Engineer: The target is a SAF domain-containing protein from Pseudomonadota: MKTAWQALGQVDYAVKSSEQGNLKFRRSLYFVKDLQPGDLITPDAVRSVRPAFGLAPKYLASILGCRLVQPVTYGCPVTWEVLDKTAG

The starting nanobody, numbered sequentially along its chain, is: QVQLVETGGGLVQAGGSLRLSCAASGSTSSVRRYGWFRQAPGKEREFVATIRWRSGEAYYADSVKGRFTISRDNGKNMVYLQMHSLKPEDTAIYYCAAIEWPYDYYSPPTTYWGQGTQVTVSS

A model of the two together, with the target as the first chain:
């Protein structure tokens, strides 16, 4: 999966607020460890970085302590589909 | 809806302690977690701590682990943040968050925010 920081090189001079331009400036959650199904998301496994291809940073409080339902690798954005949402 | 009111902020010297309180009211039965976030001037709001309402299990940002403790009082609908060994970099507006989880698994949780309480740590 392509990492979020690689997308930052596509700044558009003419546009101050587009969906793509806004995503470049906003932070979101990314995995910073390889994790397997059943592993818990701990604070050291996730970082808030640009751009906003993962969950918004406010969701960190919602996902800590949740378990994964599929494998993830370093640099992948955090998404709801990889989490066991039933644990809350 | 959920209403949150933070109290306990103030000015404190580095190395000092403060205890923040968050009173939750309204329709809280679907709130599964509470948390604290903070926002320093010119910075984005950042995660500090979260607590699972039922179990009391808590998680902390690395920057505050060992110094801050989140807790709750189920009977009073109160959430607390006990802060010790405060540093100037802890200066921020601290926001309580309530996280209401939908019963379906396809919608993201709803986050309710308080108005915030200022914490200022002088050197």
């Amino acid at each position: 999966m392509k990492t979020a920081w690689q997308a930052l090189g596509q700044v558009d001079y003419a546009v101050k607020s587009s969906e793509q331009g806004n995503l470049k400036f906003r932070r979101s959650l990314y995995f910073v460890k390889d994790l397997q199904p059943g592993d818990l998301i701990t604070p050291d496994a996730v970082r808030s970085v640009r751009p906003a291809f993962g969950l918004a940073p406010k969701y960190l409080a919602s996902i800590l302590g949740c378990r994964l339902v599929q494998p993830v690798t370093y640099g992948c954005p955090v998404t709801w589909e990889v989490l066991d949402k039933t644990a809350g | 809806q959920v209403q949150l009111v933070e109290t306990g902020g103030g000015l404190v010297q580095a190395g000092g302690s403060l205890r923040l309180s968050c009173a939750a009211s309204g329709s809280t039965s679907s709130v599964r977690r509470y948390g604290w976030f903070r926002q320093a001037p010119g910075k984005e709001r950042e995660f500090v701590a979260t607590i699972r309402w039922r179990s009391g299990e808590a998680y902390y940002a690395d920057s505050v682990k060992g110094r801050f403790t989140i807790s709750r009082d189920n009977g009073k609908n109160m959430v607390y943040l006990q802060m010790h060994s405060l540093k100037p970099e802890d200066t921020a507006i601290y926001y309580c968050a309530a996280i209401e989880w939908p019963y379906d698994y396809y919608s993201p949780p709803t986050t309710y925010w308080g108005q915030g309480t200022q914490v200022t740590v002088s050197s």

Analyst: Every structure and binding effect here is a computational prediction, not a measurement.

Engineer: Take T50S, Y105R and P109R. Binder Thr50 hydrogen-bonds to the target's Ala61 backbone and touches Leu64, binder Tyr105 meets target Lys85 and Thr86, and binder Pro109 rests on target Tyr59 and Trp80. Is predicted binding tighter or looser?

Analyst: Far looser, so the starting design stays. No reliable binding position emerges. Trading two rings for charged, flexible arginines may spoil the packing, but no single substitution can be blamed.

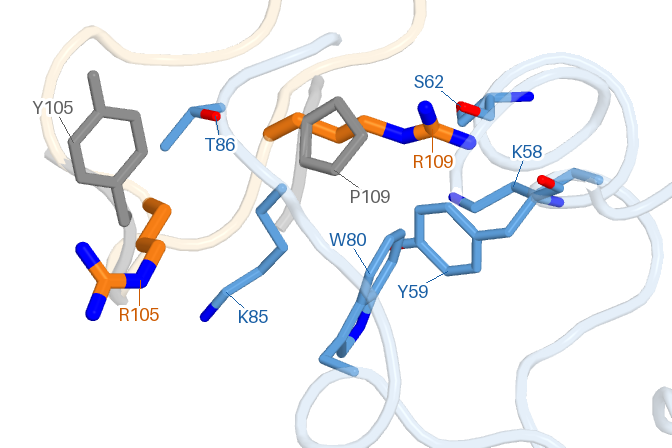
P109R and Y105R, overlaid on the earlier pose near target Trp80 and Lys85, with old side chains gray, new ones orange and target residues blue. Here and below, any dashes link polar atoms that lie close in one sampled model; the text counts only contacts that most of the models share.

Engineer: In the binder's CDR3 loop, Trp101 touches target Ser62, Trp80, Lys85 and Gly88, hydrogen-bonding to the Lys85 backbone. Binder Pro108 meets target Tyr59 and Trp80. Is W101F with P108R better, worse or a tie?

Analyst: Better in prediction, and both carry forward. Phe101 keeps target Ser62 and Gly88, while Arg108 lies against Trp80. Binder Arg52 and Ser107 gain hydrogen bonds to target Gly88 and Lys85 respectively, though binder Pro109 leaves target Tyr59. Arginine pairs well with aromatic rings, which may help, but either substitution could be responsible.

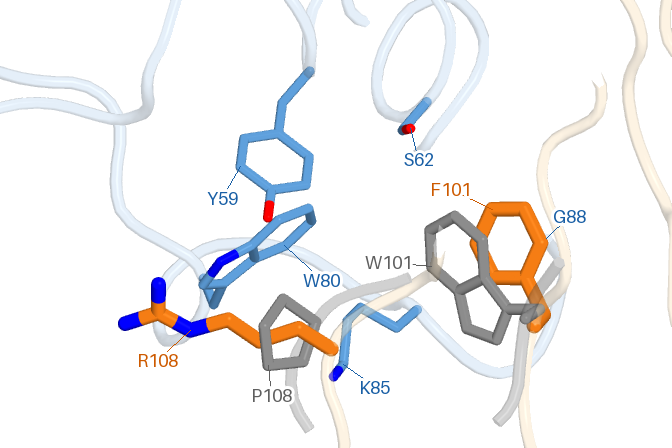
W101F and P108R beside target Ser62, Trp80 and Gly88.

Engineer: Binder Ile99 contacts target Ala61 and Ser62. How would I99V change the interaction, together with F101E and R108P, which replace those new partners of target Ser62, Gly88 and Trp80?

Analyst: It would weaken it greatly against the best design so far, the prediction says, leaving no dependable pose. Burying a glutamate where a ring sat is a plausible cost, though it isn't isolated.

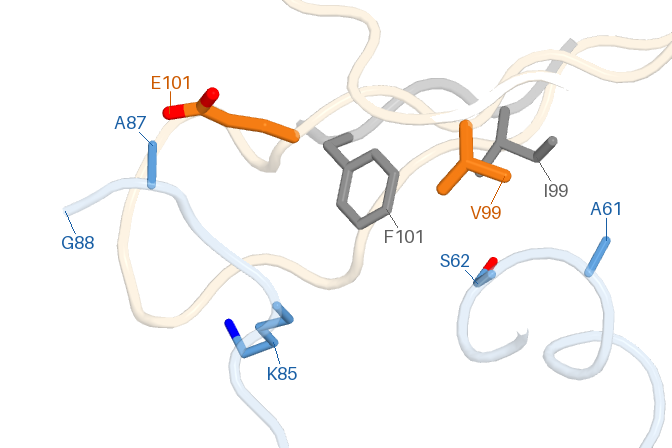
I99V and F101E near target Ala61, Ser62 and Gly88.

Engineer: In CDR1, binder Arg32 grazes target Thr86 and Gly88, and binder Arg33 hydrogen-bonds to the backbones of target Ala61, Leu64 and Gly88. My budget covers only improvements. Does R32K with R33S qualify?

Analyst: It doesn't; predicted binding drops sharply, and the binder's placement becomes uncertain. Serine is probably too short to bridge those backbone groups, although R32K may contribute.

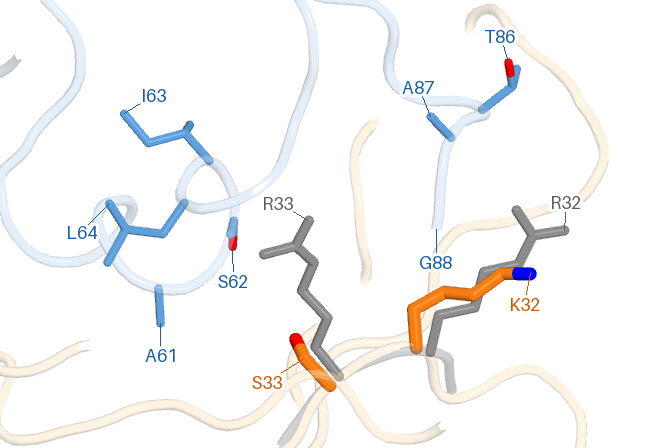
R33S and R32K near target Ala61, Leu64, Thr86 and Gly88.

Engineer: What are R33L, Y59F and S107T likely to do? Besides Arg33's hydrogen bonds, they involve binder Tyr59, lying on target Pro43, Leu64 and Gly65, and binder Ser107, whose backbone bonds to target Lys85.

Analyst: Likely diminish binding severely, with no convincing complex predicted. Leucine's side chain cannot donate hydrogen bonds, so R33L is a reasonable suspect among the three.

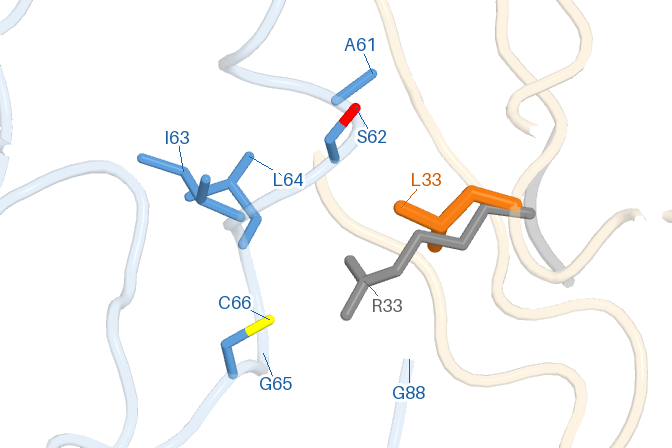
R33L overlaid on the earlier pose, with target Ala61, Leu64 and Gly88.

Engineer: R33Y alone replaces the same link to target Ala61, Leu64 and Gly88. Is binding preserved, improved or reduced?

Analyst: Greatly reduced in prediction, without a trustworthy pose. This isolates binder Arg33. Its guanidinium group can donate to several backbone oxygens at once, which tyrosine's hydroxyl presumably cannot match.

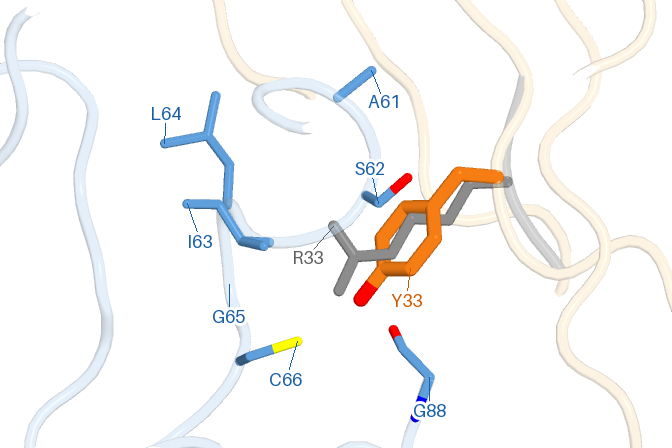
R33Y overlaid on the earlier pose, with target Ala61, Leu64 and Gly88.

Engineer: R33H, Y59D and I99L change that arginine, the binder's ring on target Pro43 and Leu64, and its isoleucine on target Ala61 and Ser62. Tighter or looser than the best design so far?

Analyst: Much looser, as modelled, and no clear arrangement forms. Histidine lacks arginine's reach, and aspartate suits a nonpolar patch poorly; either could matter.

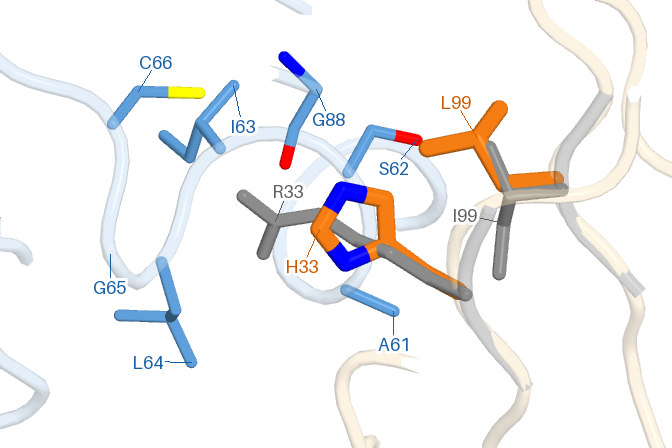
R33H and I99L overlaid on the earlier pose, near target Ala61, Ser62 and Leu64.

Engineer: Binder Thr50 bonds to the target's Ala61 backbone and binder Arg52 to its Gly65 and Gly88 backbones, while binder Arg108 touches its Trp80. Tag T50V, R52K and R108V together as better, worse or tie.

Analyst: A predicted tie, so none is kept. Val50 packs against target Ala61 and Leu64 without the hydrogen bond, Lys52 bonds to Gly65 but not Gly88, and Val108 still covers Trp80. Binder Pro109 gains target Ser62. Each replacement seems to do much of the old job, though gains and losses could cancel.

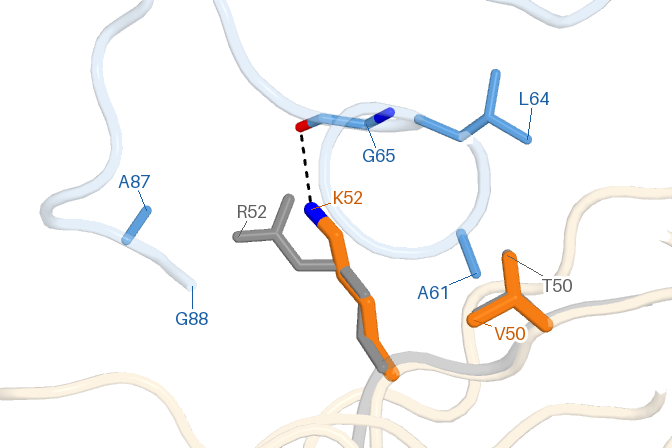
R52K and T50V beside target Ala61, Leu64, Gly65 and Gly88.

Engineer: How would R52D with Y59R change things? The binder's old arginine bonds to target Gly65 and Gly88, and its old tyrosine covers target Pro43, Leu64 and Gly65.

Analyst: They would weaken predicted binding greatly, with no credible placement. Aspartate cannot donate to backbone oxygens as arginine and lysine can, and Arg59 brings charge to a nonpolar patch. Both may contribute.

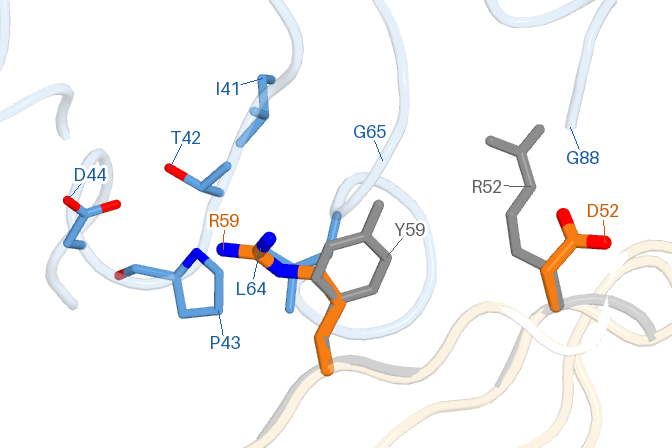
Y59R and R52D overlaid on the earlier pose, near target Pro43, Leu64 and Gly65.

Engineer: Does R108D, replacing only the binder's arginine against target Trp80, qualify as an improvement?

Analyst: It doesn't; computed binding falls steeply and the pose is unresolved. Proline, arginine and valine all offer the ring a packing surface here. A short, negative, strongly hydrated aspartate probably cannot.

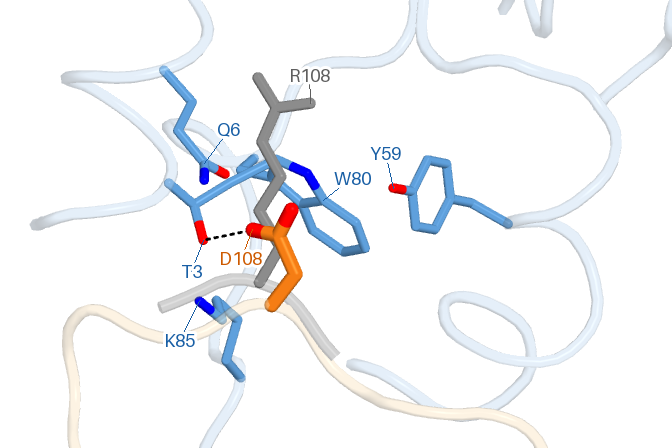
R108D with target Tyr59, Trp80 and Lys85.

Engineer: Binder Ser107 bonds through its backbone to target Lys85. What's S107W likely to do?

Analyst: Likely nothing to predicted binding, so serine stays. The tryptophan only brushes target Trp80 and Lys85, and the hydrogen bond goes. Binder Tyr106 and Pro109 pick up target Lys85 and Tyr59 respectively, perhaps compensating.

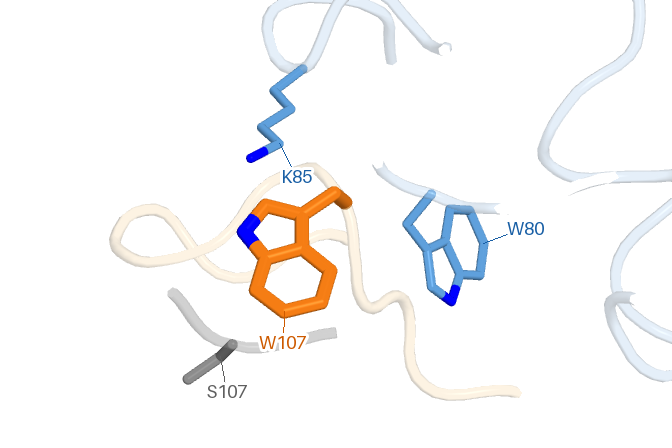
S107W near target Trp80 and Lys85, with the old binder overlaid on the new pose.

Engineer: Binder Thr50 meets target Ala61 and Leu64, binder Tyr59 covers the target's Pro43 patch, and binder Tyr105 now only skims target Lys85. Is binding preserved, improved or reduced following T50V, Y59F and Y105Q?

Analyst: Improved, by prediction, making this the best design so far. Val50 touches target Ala61 without a hydrogen bond, Phe59 keeps Pro43, Leu64 and Gly65, and the backbone of Gln105 bonds to Lys85. Binder Pro109 gains target Ser62 and Lys85. CDR3 may sit more snugly, but the credit can't be divided.

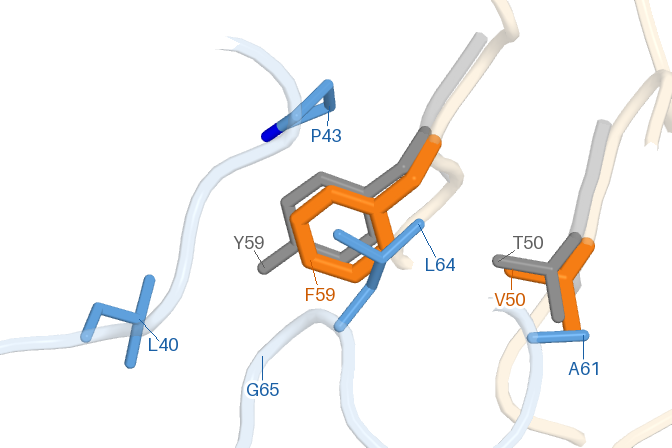
Y59F and T50V beside target Pro43, Ala61 and Leu64.

Engineer: F59Y restores the hydroxyl to the binder's ring on target Pro43, Leu64 and Gly65. Tighter or looser?

Analyst: Neither; it is expected to bind about as well, and Phe59 stays. The contacts are unchanged, so the hydroxyl seems unimportant. That suggests the previous gain owes more to T50V, Y105Q or both.

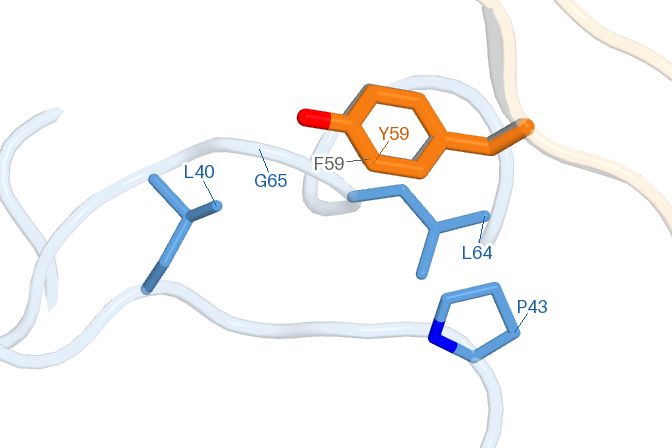
F59Y beside target Pro43, Leu64 and Gly65.

Engineer: Binder Ser107 bonds to target Lys85, and binder Pro109 nestles among target Ser62, Trp80 and Lys85. Better, worse or tie for S107Q with P109F?

Analyst: Far worse, in prediction. Both new residues keep those contacts, but binder Phe101 loses target Ser62 and binder Arg108 loses target Trp80. Replacing a compact, rigid proline with a bulky ring may displace its neighbours, though S107Q could share the blame.

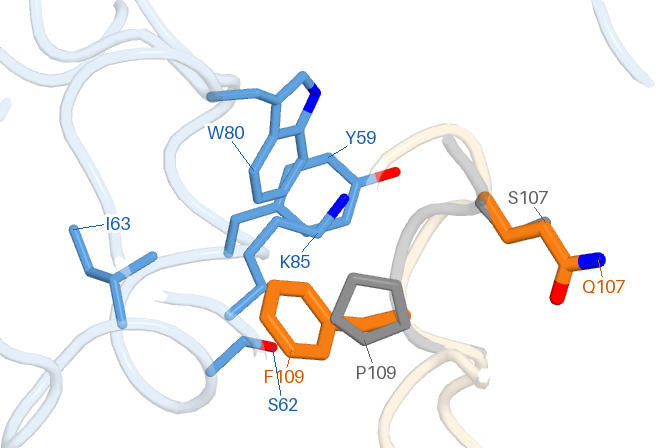
P109F and S107Q near target Ser62, Trp80 and Lys85.

Engineer: Binder Phe101 touches target Ser62 and Gly88, binder Gln105 bonds to target Lys85, and binder Arg108 now meets target Tyr59 and Trp80. How would F101Y, Q105Y and R108G change the interaction?

Analyst: They are predicted to weaken it greatly. Tyr101 adds a hydrogen bond to the target's Ser62 backbone, but Tyr105 merely packs against Lys85, and Gly108 hardly reaches either ring. Binder Pro109 trades target Lys85 for Tyr59, and binder Arg52 loses packing on target Gly65. These losses, with glycine's flexibility, may outweigh the new bond.

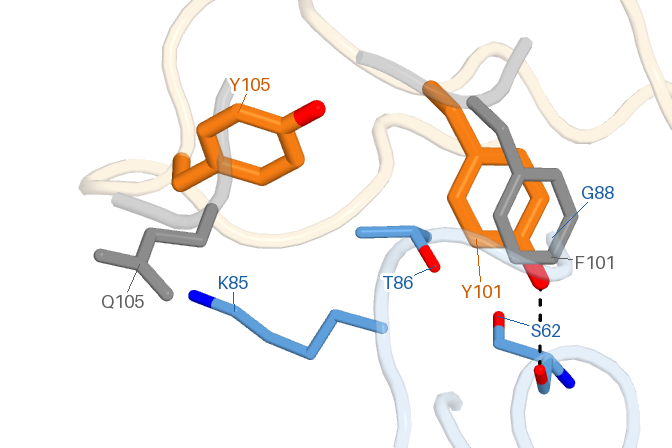
F101Y and Q105Y near target Ser62, Lys85 and Gly88.

Engineer: Binder Phe59 covers target Pro43, Leu64 and Gly65, while binder Pro102 has no lasting contact. Does F59L with P102A earn a place in my budget?

Analyst: It doesn't; predicted binding is flat. The pose shifts, Leu59 moves to target Thr42, and Ala102 stays unengaged. Binder Arg33 exchanges its usual hydrogen bonds for the target's Ser62 backbone and touches Gly65, while binder Arg32 meets target Thr86. This alternative fit may make up for what is lost.

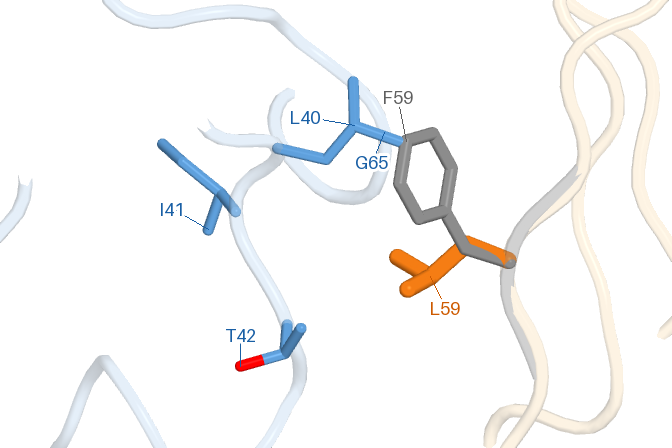
F59L near target Thr42 and Gly65, with the old binder overlaid on the new pose.

Engineer: Binder Thr111 makes no consistent contact with the target. What's T111I likely to do?

Analyst: Likely enhance binding, the prediction says, and it is kept. Ile111 packs against target Lys58 and Tyr59 on a helix. A larger nonpolar side chain probably suits the lysine's hydrocarbon stem and the tyrosine's ring.

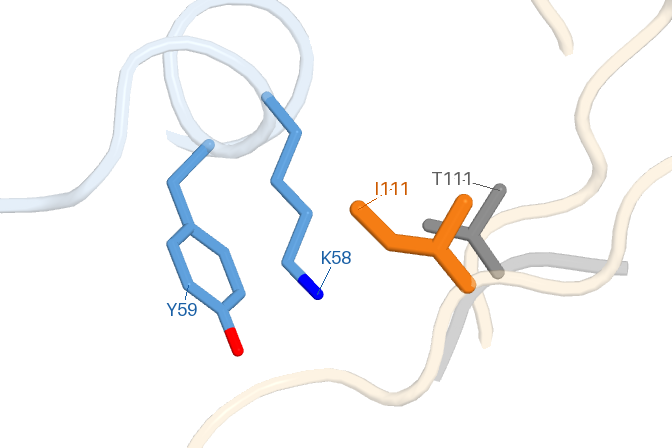
T111I beside target Lys58 and Tyr59.

Engineer: Which design is best overall?

Analyst: The one carrying T50V, Y59F, W101F, Y105Q, P108R and T111I. Its interface is confidently modelled, and it is predicted to bind far better than the start: QVQLVETGGGLVQAGGSLRLSCAASGSTSSVRRYGWFRQAPGKEREFVAVIRWRSGEAFYADSVKGRFTISRDNGKNMVYLQMHSLKPEDTAIYYCAAIEFPYDQYSRPTIYWGQGTQVTVSS

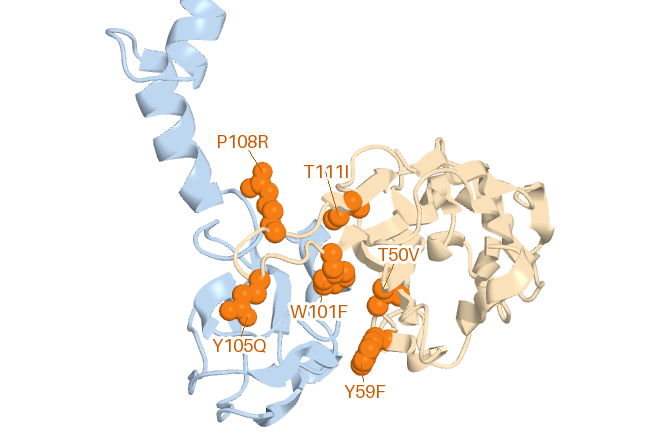
The whole final complex, with the target pale blue, the binder pale orange and side chains that differ from the start as orange spheres.

Engineer: What does this target want from a binder?

Analyst: The predictions favor long, positive hydrogen-bond donors facing the target backbone at Ala61, Leu64, Gly65 and Gly88. Binder Arg33 is the clearest case, since every design replacing it fares far worse. Position 52 takes arginine, or possibly lysine.

They also favor nonpolar packing around those bonds. Binder Phe37, Phe47, Val50 and Ile99 surround target Ala61, either phenylalanine or tyrosine at binder position 59 covers target Pro43 and Leu64, and binder Phe101 meets target Ser62. Binder Ile111, on target Lys58 and Tyr59, gives the only gain traced to a single substitution. Against target Trp80, they favor binder Pro109 and arginine, or perhaps valine, at 108, with the backbones of binder Gln105 and Ser107 holding target Lys85.

They argue against aspartate at binder position 108. Less certainly, because those substitutions come in groups, they also disfavor acids at 52 and 101, charge at 59, glycine at 108 and large side chains at 109.